Client: The target is a bacterial BLUF domain-containing protein: MPYSIVYHSKAKEDFTLSKIDMMLIKAKRFNKDNHITGCIIYHDNEFIQIIEGEEQIISELYHSIKNDDRHYDVTTLIETPSEQTLWDDWSMAFYKFTGDQKQREHNRMLLETYFNSVNDEQKSSEVFLTFKENVLKLLDI
The starting design is an 89-residue minibinder: FNMEPFEDFSPEIQEAVRRSMEAIETAEGDEEKIERTTQVIKDLLRLMGMEALPDLLFAGLELTQYMTNEEFSIFVAGFRRGVAEVLAE

Computed backbone of the complex, before any changes:
Amino acid sequence: MPYSIVYHSKAKEDFTLSKIDMMLIKAKRFNKDNHITGCIIYHDNEFIQIIEGEEQIISELYHSIKNDDRHYDVTTLIETPSEQTLWDDWSMAFYKFTGDQKQREHNRMLLETYFNSVNDEQKSSEVFLTFKENVLKLLDI
Amino acid sequence: FNMEPFEDFSPEIQEAVRRSMEAIETAEGDEEKIERTTQVIKDLLRLMGMEALPDLLFAGLELTQYMTNEEFSIFVAGFRRGVAEVLAE
């Protein structure tokens, strides 16, 4: 049975975009090897992340995430077993909103279009709704 | 248009990116640009299914770095219309 966690955290000052990019390269390989799917959004020194996979693997990964000293104020938004995943075989994705305000508004509109286009089963998922609502709040939508 | 930033996407996504840029660069008005971009999105989603949406989304987010604000607003309009029309089928 898939197991899902959505959390929020804050990047420490010295966790620069360059270091985040390097961390994501390593995370992508690990997640692919362990059949972990999900998405991570970074905006304004804050993270929202969803991870999905086998319960033991996800629980051990989240323990490691909570003890990672590159971020702080790690807050679990939802943690639950699920009968389905929200993401296909894709490994973790990262998005950073670095353009001017107009570009960020347009990127937000694309993301909203994606969230509104998922199937009815995904739309009613508590995990999906938690992730969507917190991401849109983070992006000031 | 330089496709190097898109080399890691599938050939189908790369073609959708190429066609979208061609529509935006060559069509004679905003509505025609939106119509052609809409058709690009519909063609991709009909070919590959809605599973292609995450990759198309991330390709679109990459595209924003290479577009003016006007060009990007046209792309977003085509993206939204194309997705909506396929969902209505």
Where do they meet?

Consultant: The binder's third and fourth helices lie against a helical stretch of the target that includes His106, Met109, Leu110, Thr113 and Tyr114. The third also reaches target Trp90 in a loop, and Ala93 and Tyr95 on a strand. All structures and outcomes here are predictions, with no measurements behind them.

Client: Take the start as our working design. What does R80Y do?

Consultant: Binder Arg80, on helix 4, rests against target Met109 and Thr113. By the model, the mutant is far less likely to bind. It has no reliable pose, but a rigid ring may fit poorly where arginine can bend.

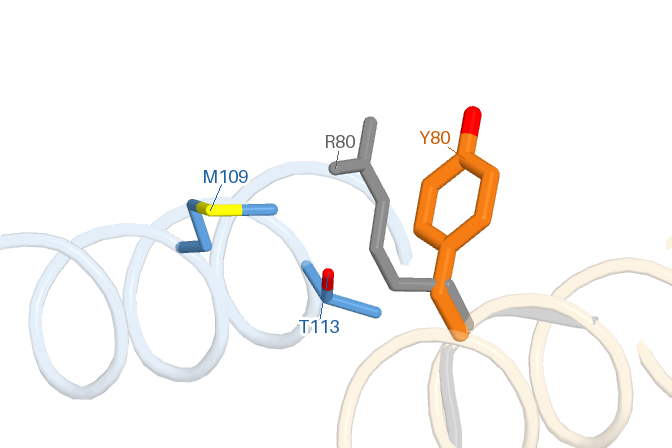
R80Y overlaid on the earlier pose, with the old side chain gray, the new one orange, and target Met109 and Thr113 blue. In every panel, a dashed line is a polar contact in that particular model; the text goes by what most predictions agree on, which may be fewer bonds.

Client: What about V83H, a turn along?

Consultant: Binder Val83 touches target Thr113. Predicted binding becomes less likely. The placement is uncertain, though histidine may be too large or too polar here.

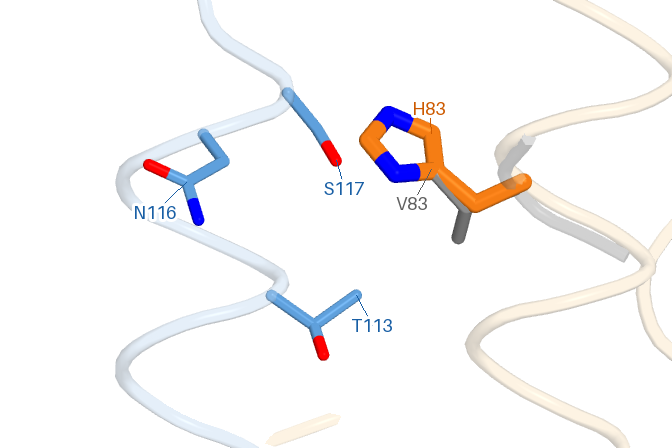
V83H overlaid on the earlier pose, with target Thr113, Asn116 and Ser117.

Client: And V83L, keeping the side chain facing target Thr113 hydrophobic?

Consultant: This mutant is also less likely to bind, by the model, and its contacts are unclear. That suggests polarity is not the whole explanation, and size may matter.

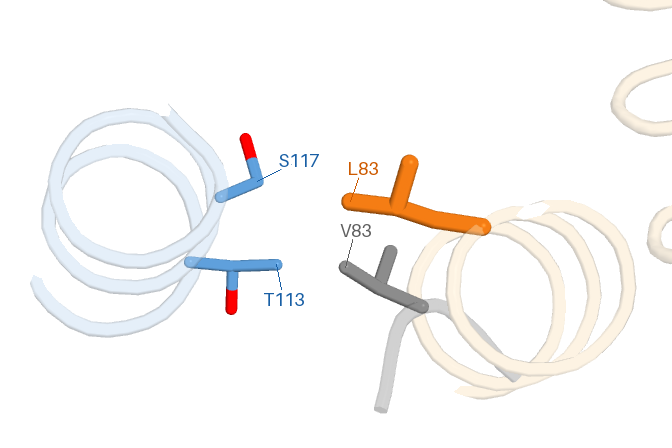
V83L beside target Thr113 and Ser117.

Client: How does F75Q fare?

Consultant: Binder Phe75 only grazes target Leu110. The model rates the mutant less likely to bind and cannot place it with confidence. So light a contact hardly explains this; the ring may support the binder's own fold.

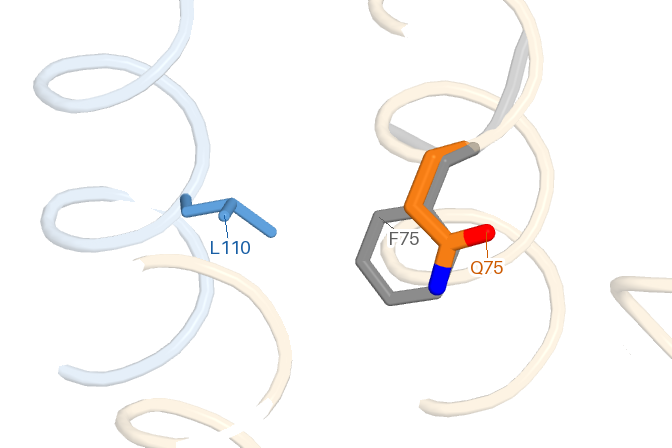
F75Q superimposed on the earlier pose, with target Leu110.

Client: What happens with L57F, on helix 3?

Consultant: Binder Leu57 sits against target Leu110, Leu111 and Tyr114. With phenylalanine, modelled binding is less likely. No dependable pose emerges, and my inference is that the ring crowds these neighbours.

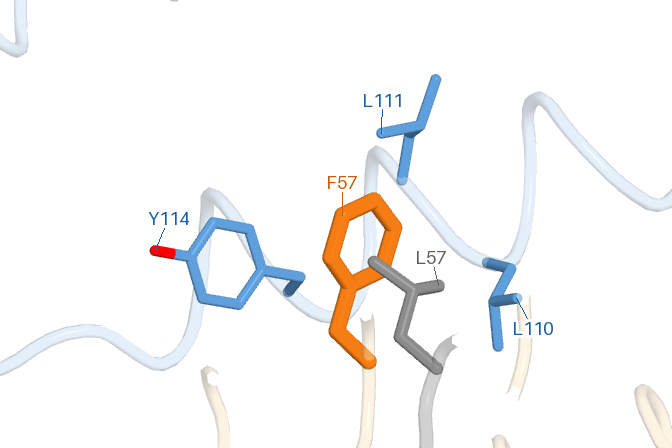
L57F among target Leu110, Leu111 and Tyr114.

Client: Back at the valine facing target Thr113, what about V83I?

Consultant: It comes out less likely to bind, with no settled pose in the prediction. Isoleucine keeps valine's branching and adds just one carbon. All three replacements are larger than Val83, so room there is probably limited.

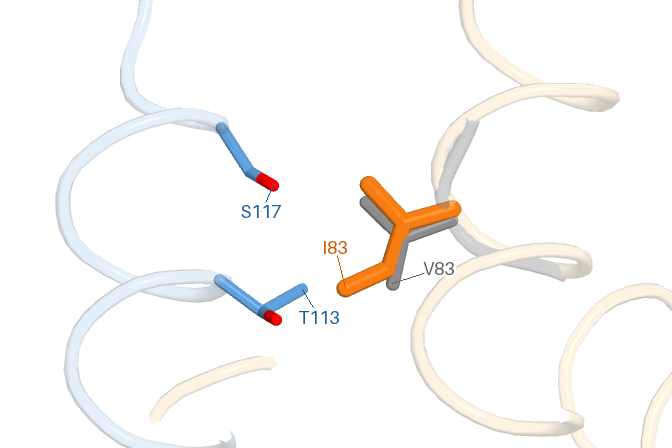
V83I laid onto the earlier pose, with target Thr113 and Ser117.

Client: And R80W, replacing the arginine on target Met109 and Thr113?

Consultant: The predicted chance of binding falls sharply. The new contacts cannot be trusted, but as with tyrosine, a broad ring may be a poor substitute for a flexible, charged chain.

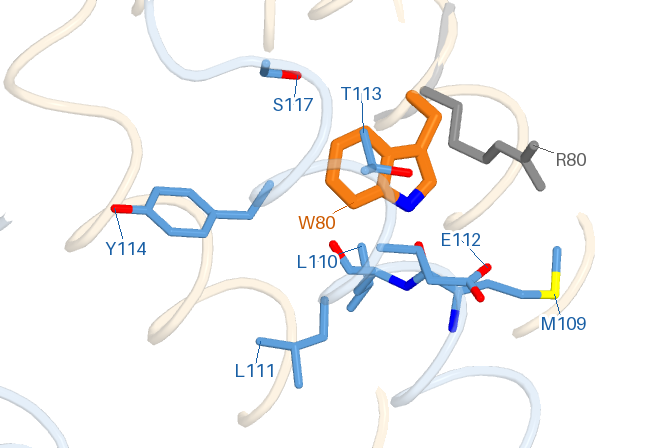
R80W overlaid on the earlier pose, with target Met109 through Tyr114 and Ser117.

Client: What does L87N do?

Consultant: Leu87, near the binder's end, leans on target Ser117. The mutant is about as likely to bind, by the model, so the working design keeps leucine. Asn87 only brushes Ser117, which suggests this contact contributes little.

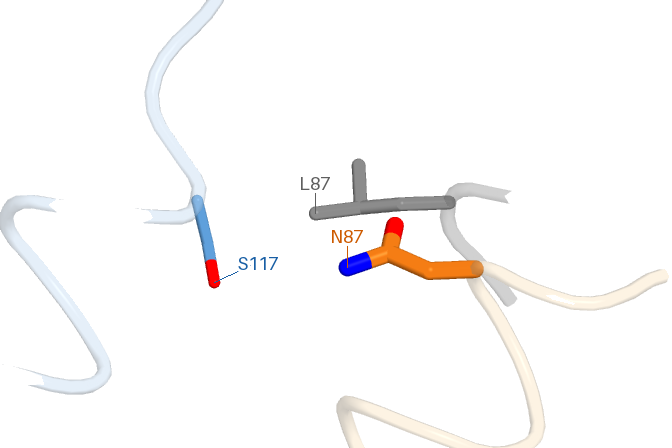
L87N next to target Ser117.

Client: How about F79K?

Consultant: Binder Phe79 covers target Leu110 and Thr113. Lysine makes binding far less likely in the model, and leaves the pose unresolved. It probably strips away hydrophobic packing while putting a charge where water has little access.

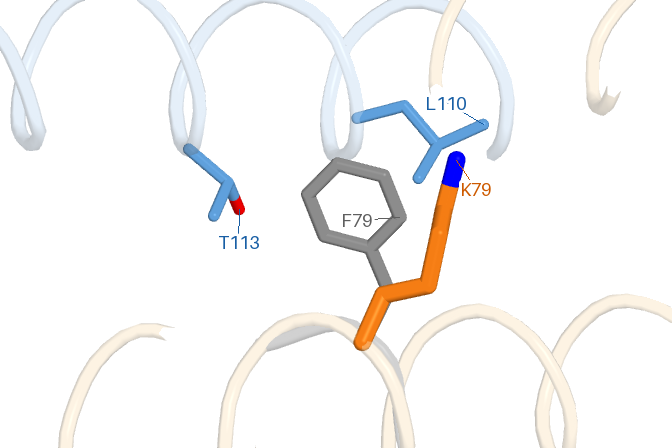
F79K superimposed on the earlier pose, with target Leu110 and Thr113.

Client: What about reversing a charge with E51R?

Consultant: Binder Glu51, on helix 3, makes only glancing contact with target Asp88. By the model, this mutant is more likely to bind, and it becomes the working design. Arg51 forms a salt bridge with target Asp89, plausibly turning repulsion from an acidic loop into attraction.

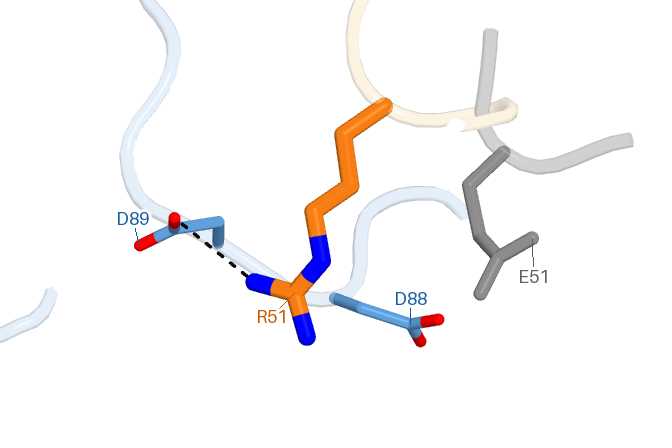
E51R near target Asp88 and Asp89.

Client: With Arg51 in place, what does N69D do?

Consultant: Binder Asn69, on helix 4, lies against target Lys102. The mutant is far less likely to bind, according to the model. It lacks a reliable pose, and the old contact does not explain the loss, since lysine might be expected to welcome an acid. Repulsion from nearby target Asp100 is one possibility.

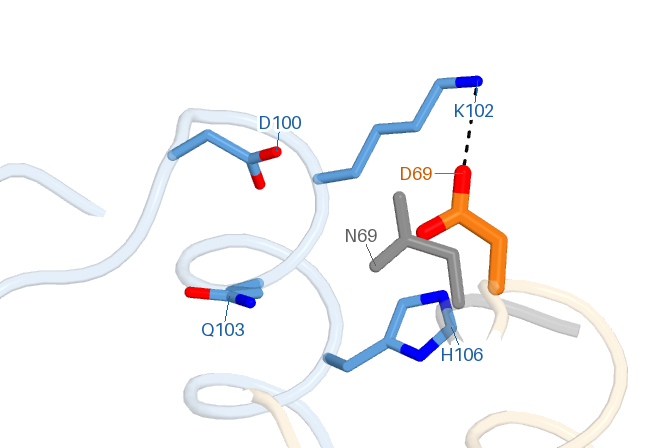
N69D with target Asp100, Lys102, Gln103 and His106.

Client: And R80L, at the contact with target Met109 and Thr113?

Consultant: Modelled binding is much less likely, and the placement is doubtful. Leucine has no ring, so aromatic bulk cannot account for all three results here. Each change removes arginine's charge and long, flexible chain, and either could matter.

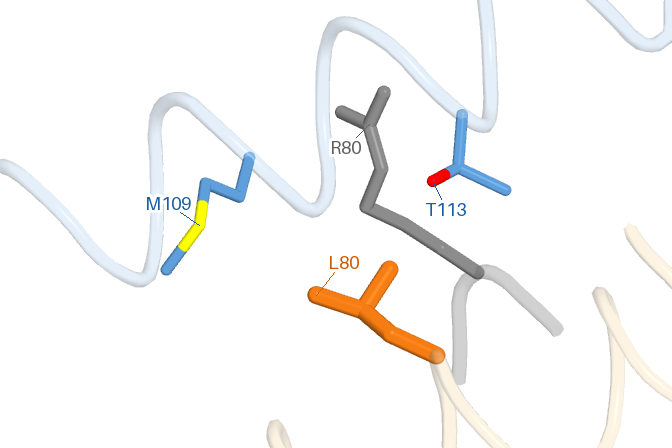
R80L beside target Met109 and Thr113.

Client: How does L53Y compare?

Consultant: Binder Leu53 nestles against target Tyr114. The model makes this mutant far less likely to bind than the working design. Without a trustworthy pose, I can only suggest that the larger ring and its hydroxyl are hard to accommodate.

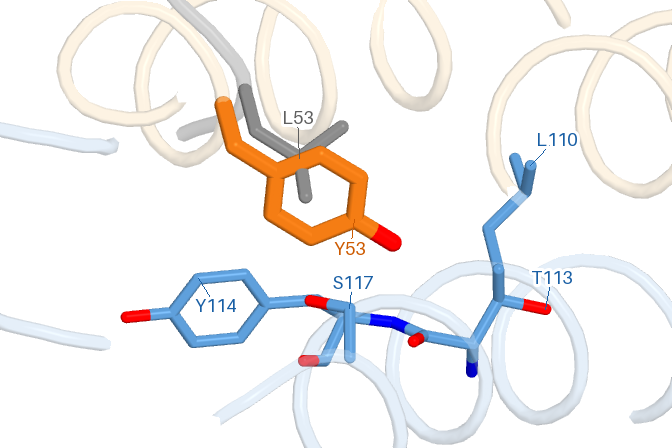
L53Y with target Leu110, Thr113, Tyr114 and Ser117.

Client: What about R51V, at the arginine paired with target Asp89?

Consultant: Binding is predicted to be less likely, so Arg51 stays. Val51 touches target Asp88 but cannot form a salt bridge, and binder Val76 loses contact with target Leu110. With both glutamate and valine behind arginine, positive charge seems to be what helps.

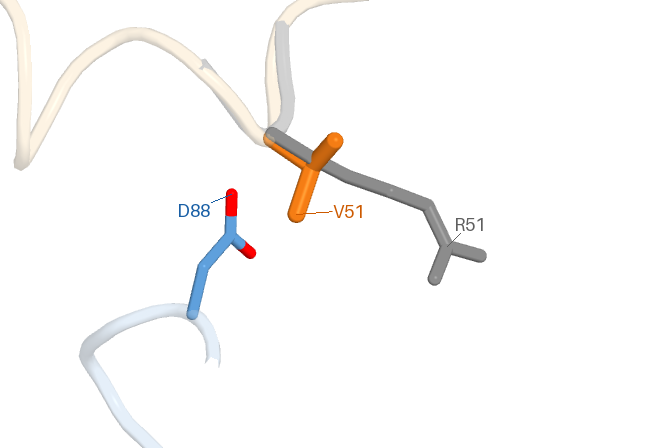
R51V near target Asp88, with the old binder laid onto the new pose.

Client: What happens with F72A?

Consultant: In the working design, binder Phe72 contacts target His106 and Leu110. The mutant is more likely to bind, by the model, and the change is kept alongside E51R. Ala72 retains the His106 contact, and binder Ser73 gains a hydrogen bond to that histidine, although binder Phe58 loses touch with target Tyr95. Removing the ring may let helix 4 settle more comfortably.

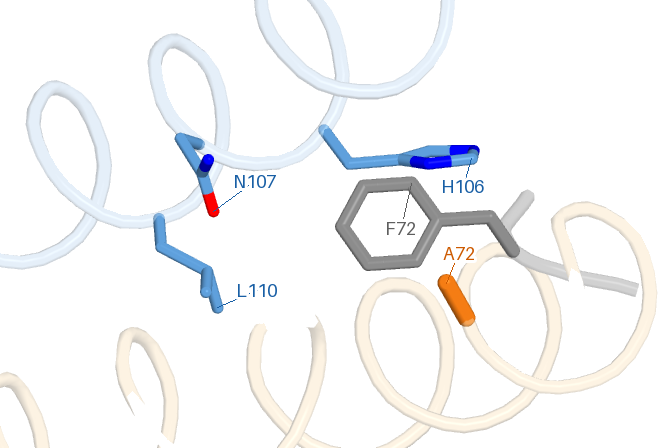
F72A with target His106, Asn107 and Leu110.

Client: And L57A, at the leucine against target Leu110, Leu111 and Tyr114?

Consultant: The modelled likelihood of binding rises, and this change joins the working design. Ala57 touches only Tyr114, but binder Phe9 now meets target Tyr95, and Arg51 gains hydrogen bonds to the side chain and backbone of target Thr85. Given the opposite result with phenylalanine, a small residue here may let the binder shift toward other contacts.

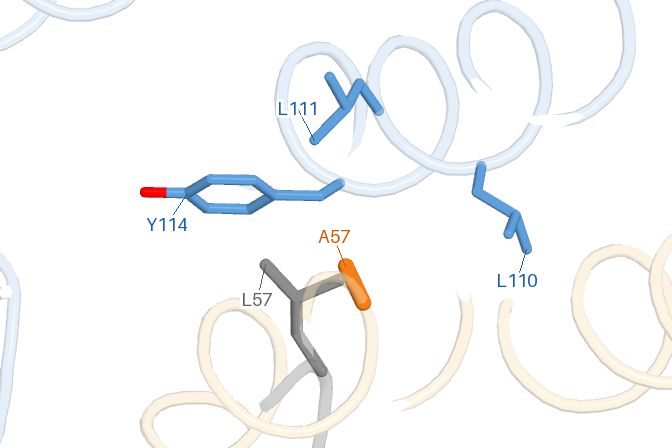
L57A among target Leu110, Leu111 and Tyr114.

Client: Which design ranks highest overall?

Consultant: The one combining E51R, L57A and F72A, which the model finds far more likely to bind than the start. Its sequence is: FNMEPFEDFSPEIQEAVRRSMEAIETAEGDEEKIERTTQVIKDLLRLMGMRALPDLAFAGLELTQYMTNEEASIFVAGFRRGVAEVLAE

Its interface is confidently predicted. Binder Phe58 sits among target Ile41, Tyr95, Phe97, Leu111 and Phe131, while binder Leu61 meets target Phe97, Asn107, Leu110 and Leu111. Arg51 now makes its salt bridge with target Asp88. Binder Asp55 hydrogen-bonds to target Trp87, and binder Gln65 to target Thr98 and the backbone of Lys96.

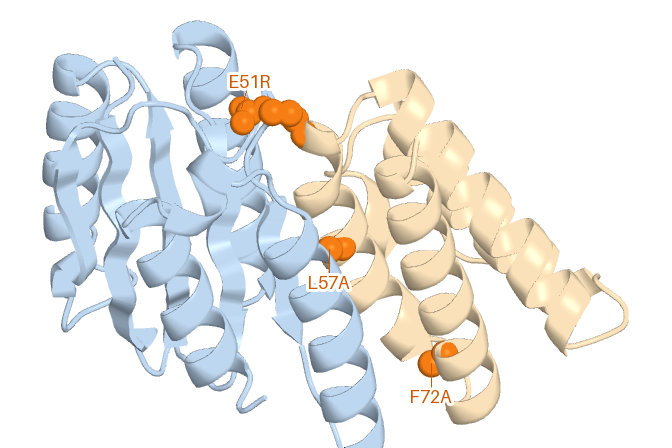
The whole final complex, with the target pale blue, the binder pale orange, and side chains that differ from the start as orange spheres.

Client: So what does this target want from a binder?

Consultant: The predictions favor a closely fitted hydrophobic face with polar contacts around it. On binder helix 3, that means leucine at 53 against target Tyr114, and arginine at 51 by the acidic loop. Binder Phe58 and Leu61 supply broad packing, and Asp55 and Gln65 supply hydrogen bonds, though no mutant tests those four.

On helix 4, they favor phenylalanine at 75 and 79 by target Leu110, arginine at 80 across target Met109 and Thr113, compact valine at 83, and neutral asparagine at 69. Position 87 appears more tolerant. Alanine is preferred at binder positions 57 and 72, where the larger starting residues touch more of the target but may hinder the overall fit.

They argue against adding bulk at binder positions 53, 57 or 83, placing an acid at 51 or 69, trading the rings at 75 or 79 for polar side chains, and replacing Arg80 with an aromatic or hydrophobic residue.